The target is the integron gene cassette protein.

Target sequence: MDSRAFTKLIEFLEKVLAIKGSIAHGSEESENWWVKFTIDTTHHLAWHTVQELGHVLNYLSLEERLPTSFYPVSPPPYMNGGPNDFLSWVIECENTEFRPGTCAEWLEGRLPRPVNDTSMWEID

Starting binder sequence: QRRETVELPNGDIVEVIVTRETVGDTVIDDFLFFFPKKKRPFVFRFKMIYPEGEYELKDILQFVIDILELLQ

Modelled complex:
Amino acid sequence: MDSRAFTKLIEFLEKVLAIKGSIAHGSEESENWWVKFTIDTTHHLAWHTVQELGHVLNYLSLEERLPTSFYPVSPPPYMNGGPNDFLSWVIECENTEFRPGTCAEWLEGRLPRPVNDTSMWEID
Amino acid sequence: QRRETVELPNGDIVEVIVTRETVGDTVIDDFLFFFPKKKRPFVFRFKMIYPEGEYELKDILQFVIDILELLQ
């Protein structure tokens, strides 16, 4: 998958207040695509960000509305201290006909708008 | 495939579905934690890949609890 296919999704994720650092991306030819990023766990919206992404990318995926998954990754616990020392997050899609740009449109249409304005988010 | 109910340290009760796949000596566990909210339910997903026999379900659940507490 051409790297330019990820531009819209990366630009969307860069607007999310609790997401920090560079956003990596990749694909395995016609098998999948993924993006990987860090959520700042000290940010007061970190948990809300995980909840909103978990609604769109996981919950709606289980309802077969879109073919995505969203989950944390860390080194195995026997290597590098596991999630206590290193934690990243991945959006993955095993259906390459569902493009990263389409994923960005789903997130924008279902998350509170704009994503840097949380007035519509459910705050716990 | 398993179905569990777990009480988190904050008192929340969540349903967990665990799907396990074994490839050679390696276990792949895929955990789906269902958080019911009135308007906007969500799923916390956790996937772990490890040598068979190295961890029990309770160990993996504790890793997830630690991640959730780190976020809150």

All structures here are computed models of the binder with its target, and every binding outcome is a prediction drawn from them, not a measurement.

Trial 1 makes P41->G + F42->L in the starting design, our first reference. Binder P41 lies against target Y59 and hydrogen-bonds through its backbone to H55, while F42 rests on target W47, Q51, G54 and H55. Scored against the reference, the variant is predicted to bind far worse. G41 only grazes Y59, L42 keeps just Q51, and binder V43 loses its backbone hydrogen bond to target G54. A more flexible loop and a smaller side chain probably loosen this segment together.

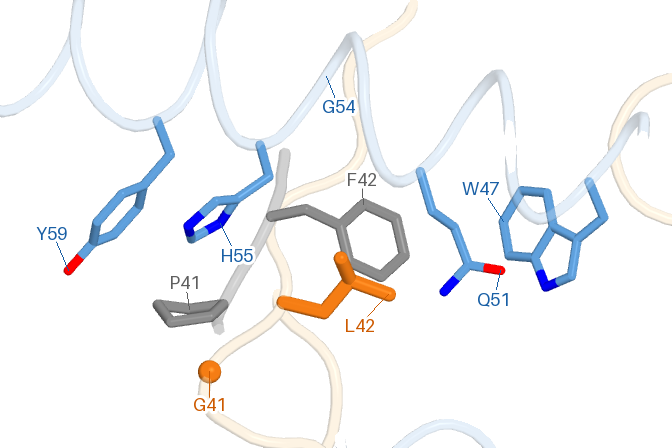
P41->G and F42->L near target W47, Q51, G54, H55 and Y59, with old side chains gray, new ones orange and target residues blue. These views use one predicted model apiece and draw its polar contacts as dashes; the discussion ignores those that don't recur across predictions.

Trial 2 is F42->Y + Q72->E. Both original residues touch target W47, with F42 also covering Q51, G54 and H55. In the prediction, this pair underperforms the reference. Y42 no longer meets G54, the V43 backbone bond to G54 goes, and E72 has no lasting contact. The added hydroxyl may fit poorly, or the new charge may draw the binder's end away from W47.

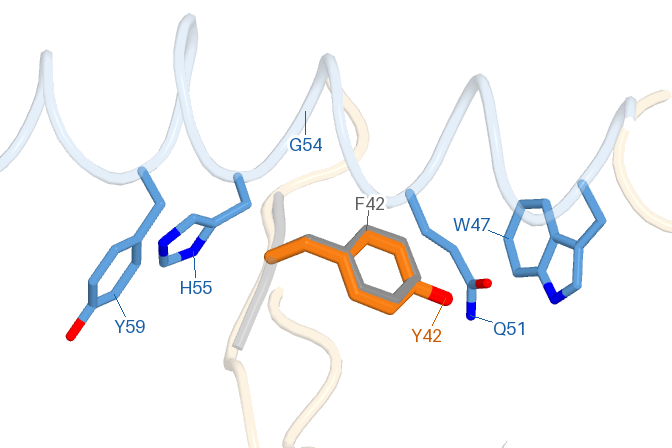
F42->Y beside target W47, Q51, G54, H55 and Y59.

Trial 3 combines R40->H + V43->L. Binder R40 forms a salt bridge with target E52, leans on H55 and hydrogen-bonds to the backbone of R110. V43 makes backbone hydrogen bonds to target G54 and N58 and nestles against N58, Y59 and L62. With these changes, the binder is expected to grip far less well. The model cannot place it reliably, so there are no new contacts to interpret.

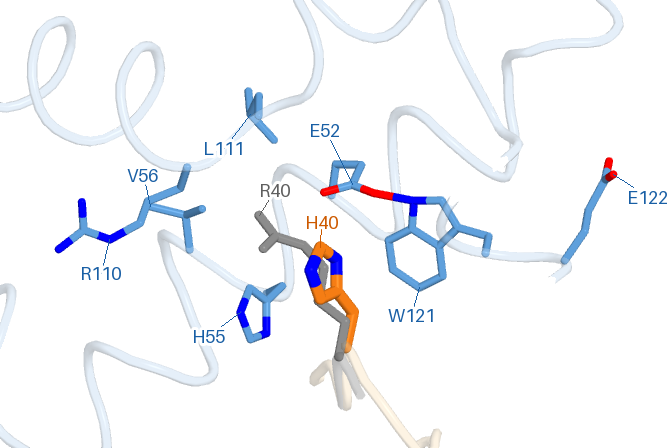
R40->H with target E52, H55, R110 and nearby residues.

Trial 4 tests K37->N + R40->N. Binder K37 hydrogen-bonds to target Q51, and R40 engages E52, H55 and R110. Predicted binding worsens. Neither asparagine holds a steady contact, and the V43 bond to G54 disappears, although binder K47 gains a salt bridge with target E92. The short, neutral side chains probably cannot span the same gaps.

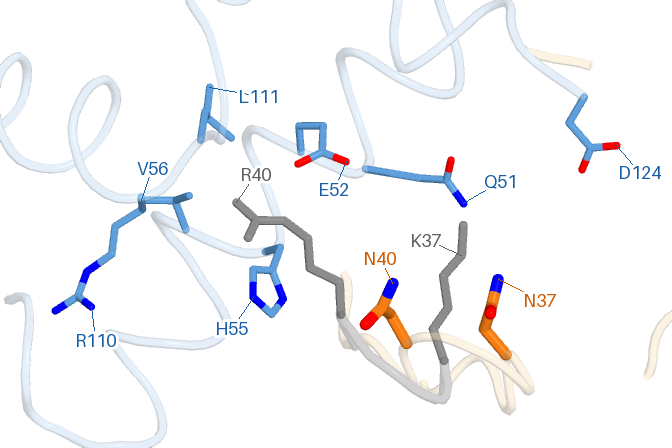
K37->N and R40->N near target Q51, E52, H55 and R110.

Trial 5 moves to the binder's helix with F63->V + L71->I. F63 sits on target P77 and P83, and L71 on W47, V50 and W89. The variant is scored as equivalent to the reference in predicted binding. V63 merely brushes target Y78, whereas I71 keeps the leucine's partners and adds I39, T41, A46 and a backbone bond to W47. Isoleucine seems to suit this hydrophobic patch, perhaps offsetting the lost ring.

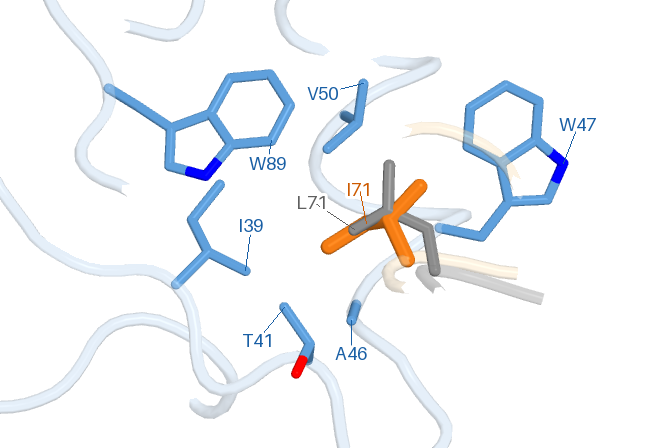
L71->I among target I39, T41, A46, W47, V50 and W89.

Trial 6 is R40->T + R45->Q. R40 reaches target E52, H55 and R110, and R45 lies along target S69 and Y71. This set is computed to fall far below the reference. T40 just skims target W121, Q45 moves to N58, and binder P41 and F42 lose hold of target H55. The binder appears to have shifted, unseating the segment that lay on the target's helix.

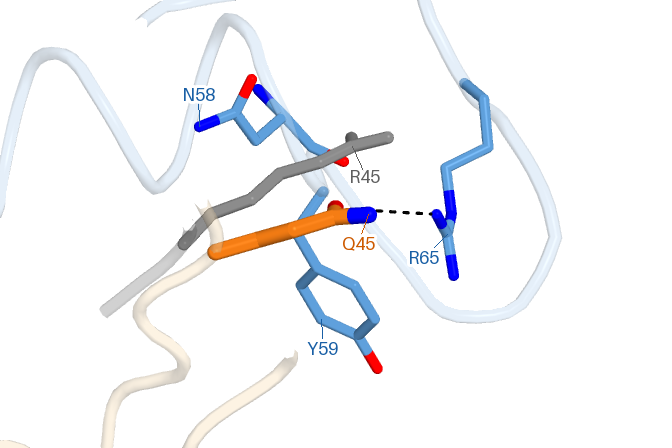
R45->Q near target N58, Y59 and R65, with the old binder overlaid on the new pose.

Trial 7 makes K37->R + R45->E, replacing the lysine bonded to target Q51 and the arginine on target S69 and Y71. The binder is now predicted to grip better, and it becomes the reference with both changes. R37 forms a salt bridge with target E122, while E45 hydrogen-bonds to S69 and stays on Y71. Binder K47 also engages target Y71 and E92. The new polar pairings may explain the gain, but neither change can take the credit alone.

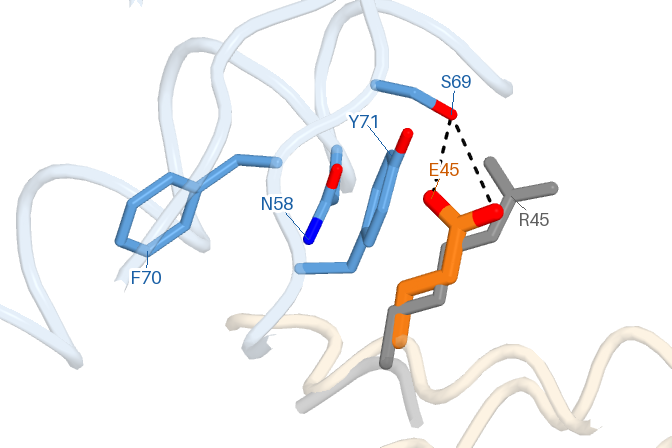
R45->E beside target N58, S69, F70 and Y71.

Trial 8 tests V43->S + L70->Y. V43 is tucked against target N58, Y59 and L62, and L70 against target T41, P83 and N84. Modelled binding worsens sharply. S43 keeps the backbone bond to N58 but loses L62. Y70 adds a hydrogen bond to N84, yet binder I67 leaves target P72 and W89. Serine probably supplies too little nonpolar surface, and the bulky tyrosine may displace the binder's helix.

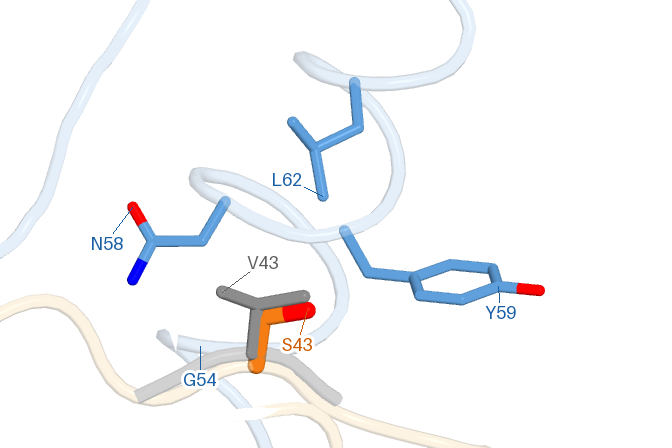
V43->S with target G54, N58, Y59 and L62.

Trial 9 pairs R40->N + L70->K. R40 contacts target E52, H55 and R110, and L70 covers T41, P83 and N84. Against the reference, predicted binding is judged worse. N40 retains only H55, K70 finds no stable partner, and binder I67 comes away from target P72, L87 and W89. A charge at the rim of this hydrophobic patch plausibly weakens the helix's packing, on top of the lost salt bridge.

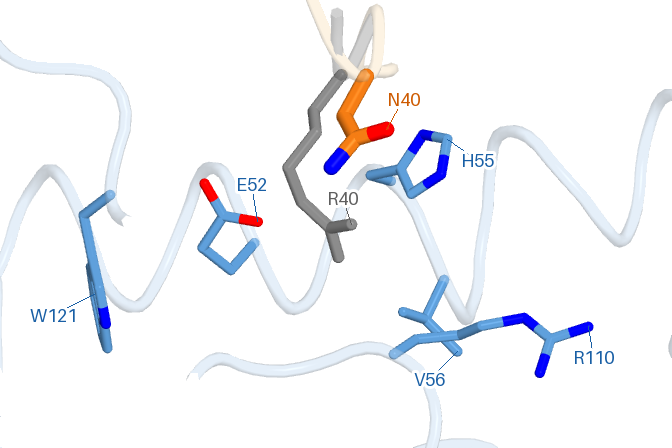
R40->N near target E52, H55, V56, R110 and W121.

Trial 10 is R40->N + V43->L, altering the arginine paired with target E52 and the valine on N58, Y59 and L62. Its predicted standing is far below the reference. N40 again keeps only H55. L43 preserves the valine's contacts, but binder L32 and F34 both lose target L62. The longer leucine may crowd its neighbors, and since R40->N did less harm in trial 9, suspicion falls on position 43.

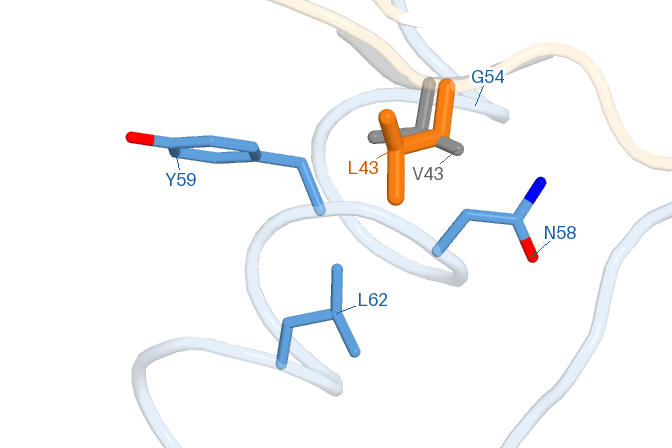
V43->L against target G54, N58, Y59 and L62.

Trial 11 makes D12->E + V64->A, at binder positions with no steady target contact. The model has this binder gripping better, so both changes enter the reference. E12 lightly touches target I123 and A64 remains clear of the target. Binder F35 gains target W47, while the K47 salt bridge to E92 is lost. These contacts do not readily explain the gain.

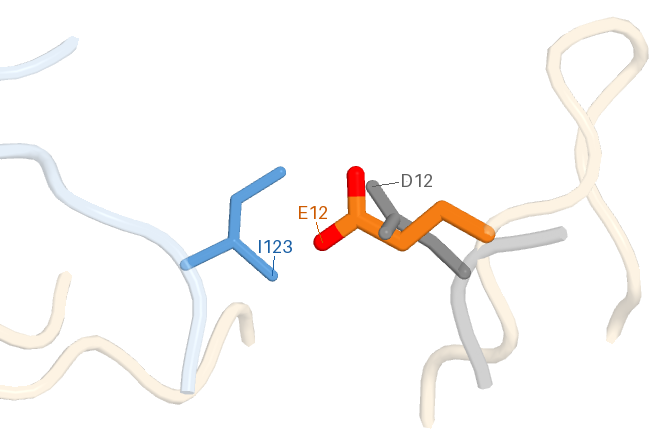
D12->E near target I123.

Trial 12 tests K38->S + E45->R. Binder K38 makes backbone hydrogen bonds to target E122 and D124, and E45 bonds to S69 and touches Y71. Predicted binding holds, and the reference stays. S38 loses contact with the target, while R45 rests on S69 and Y71. Position 45 seems to accept either charge, unless the two changes cancel.

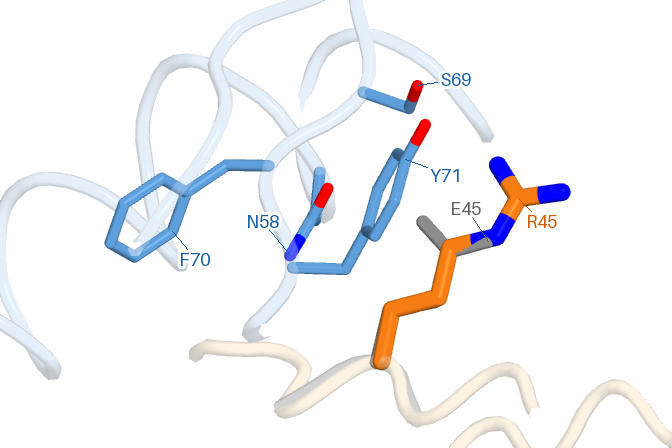
E45->R beside target N58, S69, F70 and Y71.

Trial 13 is E45->R + L57->P. E45 meets target S69 and Y71, whereas L57, in the binder's helix, has no regular partner on the target. The variant is scored better in predicted binding and becomes the reference, restoring the original R45. That arginine sits as in trial 12, and P57 makes no steady contact. Proline near the start of a helix can help set its geometry, but the gain could also reflect R45 with K38 retained.

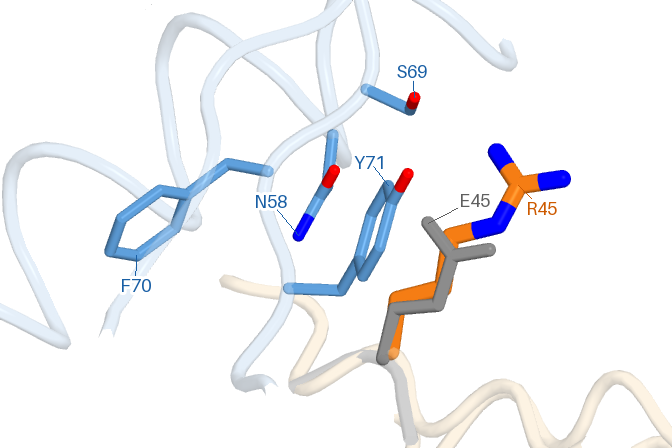
E45->R with target N58, S69, F70 and Y71.

Trial 14 makes I60->V + E69->D, at helix positions without lasting target contacts. The pair is predicted to match the reference and is not kept. Both new residues stay off the target too, so these conservative trims probably leave the interface much as it was.

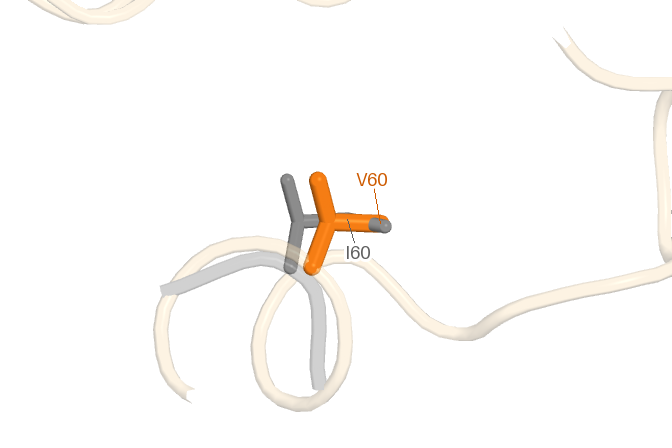
I60->V, with no target residue close enough to draw.

Trial 15 combines E12->D + V43->P. E12 has no steady contact, while V43 bonds through its backbone to target G54 and N58 and touches Y59 and L62. The expected grip is far weaker. D12 stays off the target, and P43 loses G54 and L62. Proline has no backbone NH to donate and fits strands poorly, making it the likelier cause, though undoing D12->E may contribute.

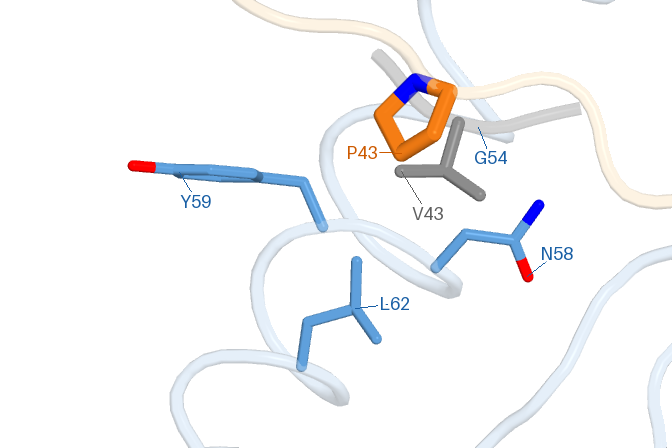
V43->P among target G54, N58, Y59 and L62.

Trial 16 tests Q62->K + F63->K. Binder Q62 is clear of the target, and F63 lies on target P77. Computed binding holds, leaving the reference unchanged. K62 stays clear, while K63 hydrogen-bonds to the backbone of target G81. This edge of the site seems able to trade ring packing for a polar contact.

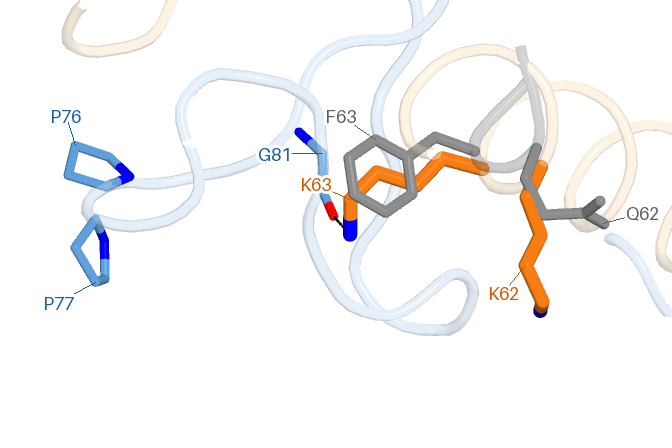
Q62->K and F63->K near target P76, P77 and G81.

Trial 17 is R40->N + F42->V. R40 touches target E52, H55, R110 and L111, and F42 covers W47, Q51, G54 and H55. Predicted binding is judged equivalent, and the reference stays. N40 keeps only H55, V42 only Q51, and the V43 bond to G54 is lost. Binder R37 gains a hydrogen bond to Q51, and valine suits a strand, which may compensate. Still, the contacts do not fully explain this tolerance.

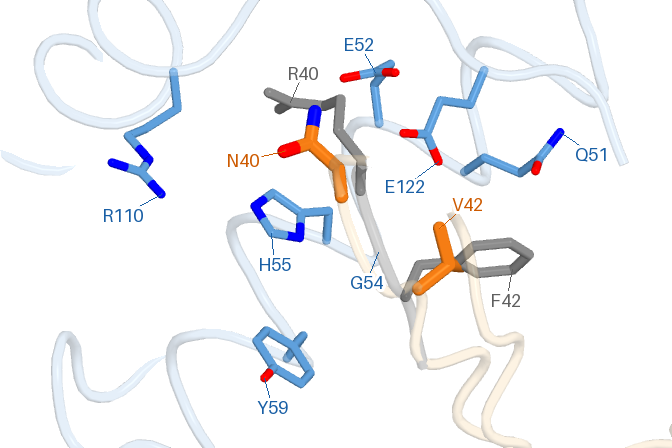
R40->N and F42->V near target Q51, E52, G54, H55 and R110.

Trial 18 makes R37->S + F63->L. R37 now only brushes target W47 and Q51, and F63 rests on P77. The set underperforms the reference in the prediction. S37 has no steady contact, and L63 moves to target M79. Since variants with valine or lysine at 63 held up, losing the long, positive R37 may matter more, though its faint contacts offer little explanation.

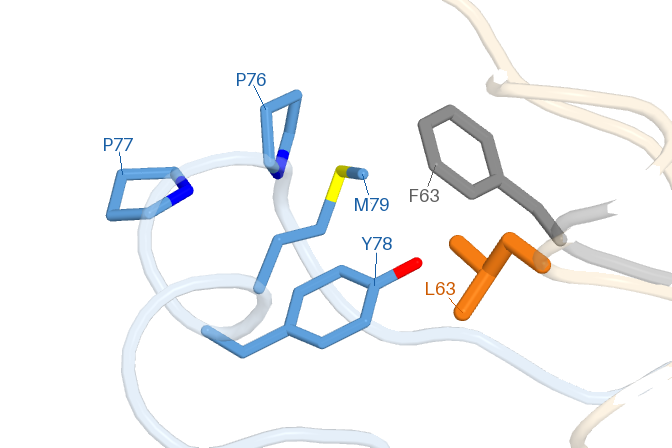
F63->L beside target P76, P77, Y78 and M79.

Trial 19 pairs F42->L + V43->Y. F42 spans target W47, Q51, G54 and H55, and V43 engages G54, N58, Y59 and L62. This binder is predicted to grip far worse. L42 keeps only Q51, Y43 keeps only Y59 and loses its backbone bonds, and binder F34 leaves target L62. Tyrosine is probably too large to let the strand settle.

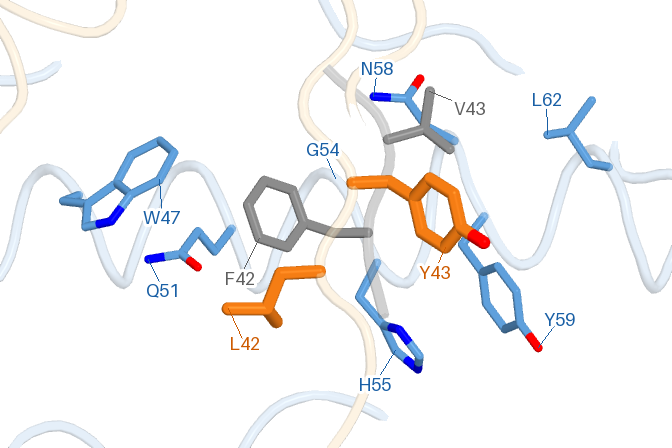
F42->L and V43->Y against target W47, Q51, G54, H55, N58, Y59 and L62.

The best design comes from trial 13 and carries D12->E + K37->R + L57->P + V64->A. It is predicted to bind far better than the start, with a confidently modelled interface.

Final binder sequence: QRRETVELPNGEIVEVIVTRETVGDTVIDDFLFFFPRKKRPFVFRFKMIYPEGEYEPKDILQFAIDILELLQ

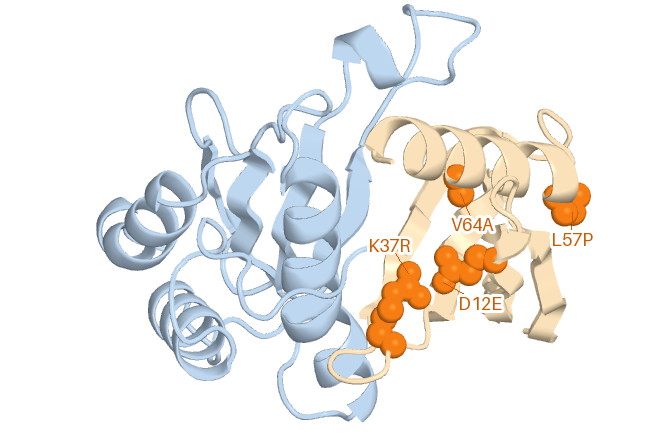
The whole final complex, with the target pale blue, the binder pale orange and side chains that differ from the start as orange spheres.

The predictions favor a binder that lays positions 40 to 44 along the target's helix around G54 to L62. Valine at 43 is the clearest preference: it is compact, nonpolar and able to make backbone bonds, and every variant with serine, leucine, proline or tyrosine there fares far worse, though always alongside another change. The models also favor keeping P41, an arginine at 40 to pair with target E52, and phenylalanine at 42, although asparagine at 40 with valine at 42 is tolerated.

Hydrophobic side chains at binder 44, 67, 70 and 71 cover the target patch around W47, V50, P72, P83 and W89, with leucine or isoleucine fitting at 71. A long, positive residue appears preferable at 37, while 45 accepts arginine or glutamate and 63 allows some variety. The predictions argue against resizing or polarizing position 43, putting glycine at 41 with leucine at 42, or placing lysine or tyrosine at 70. They also favor keeping E12, P57 and A64, even though none makes a steady contact with the target.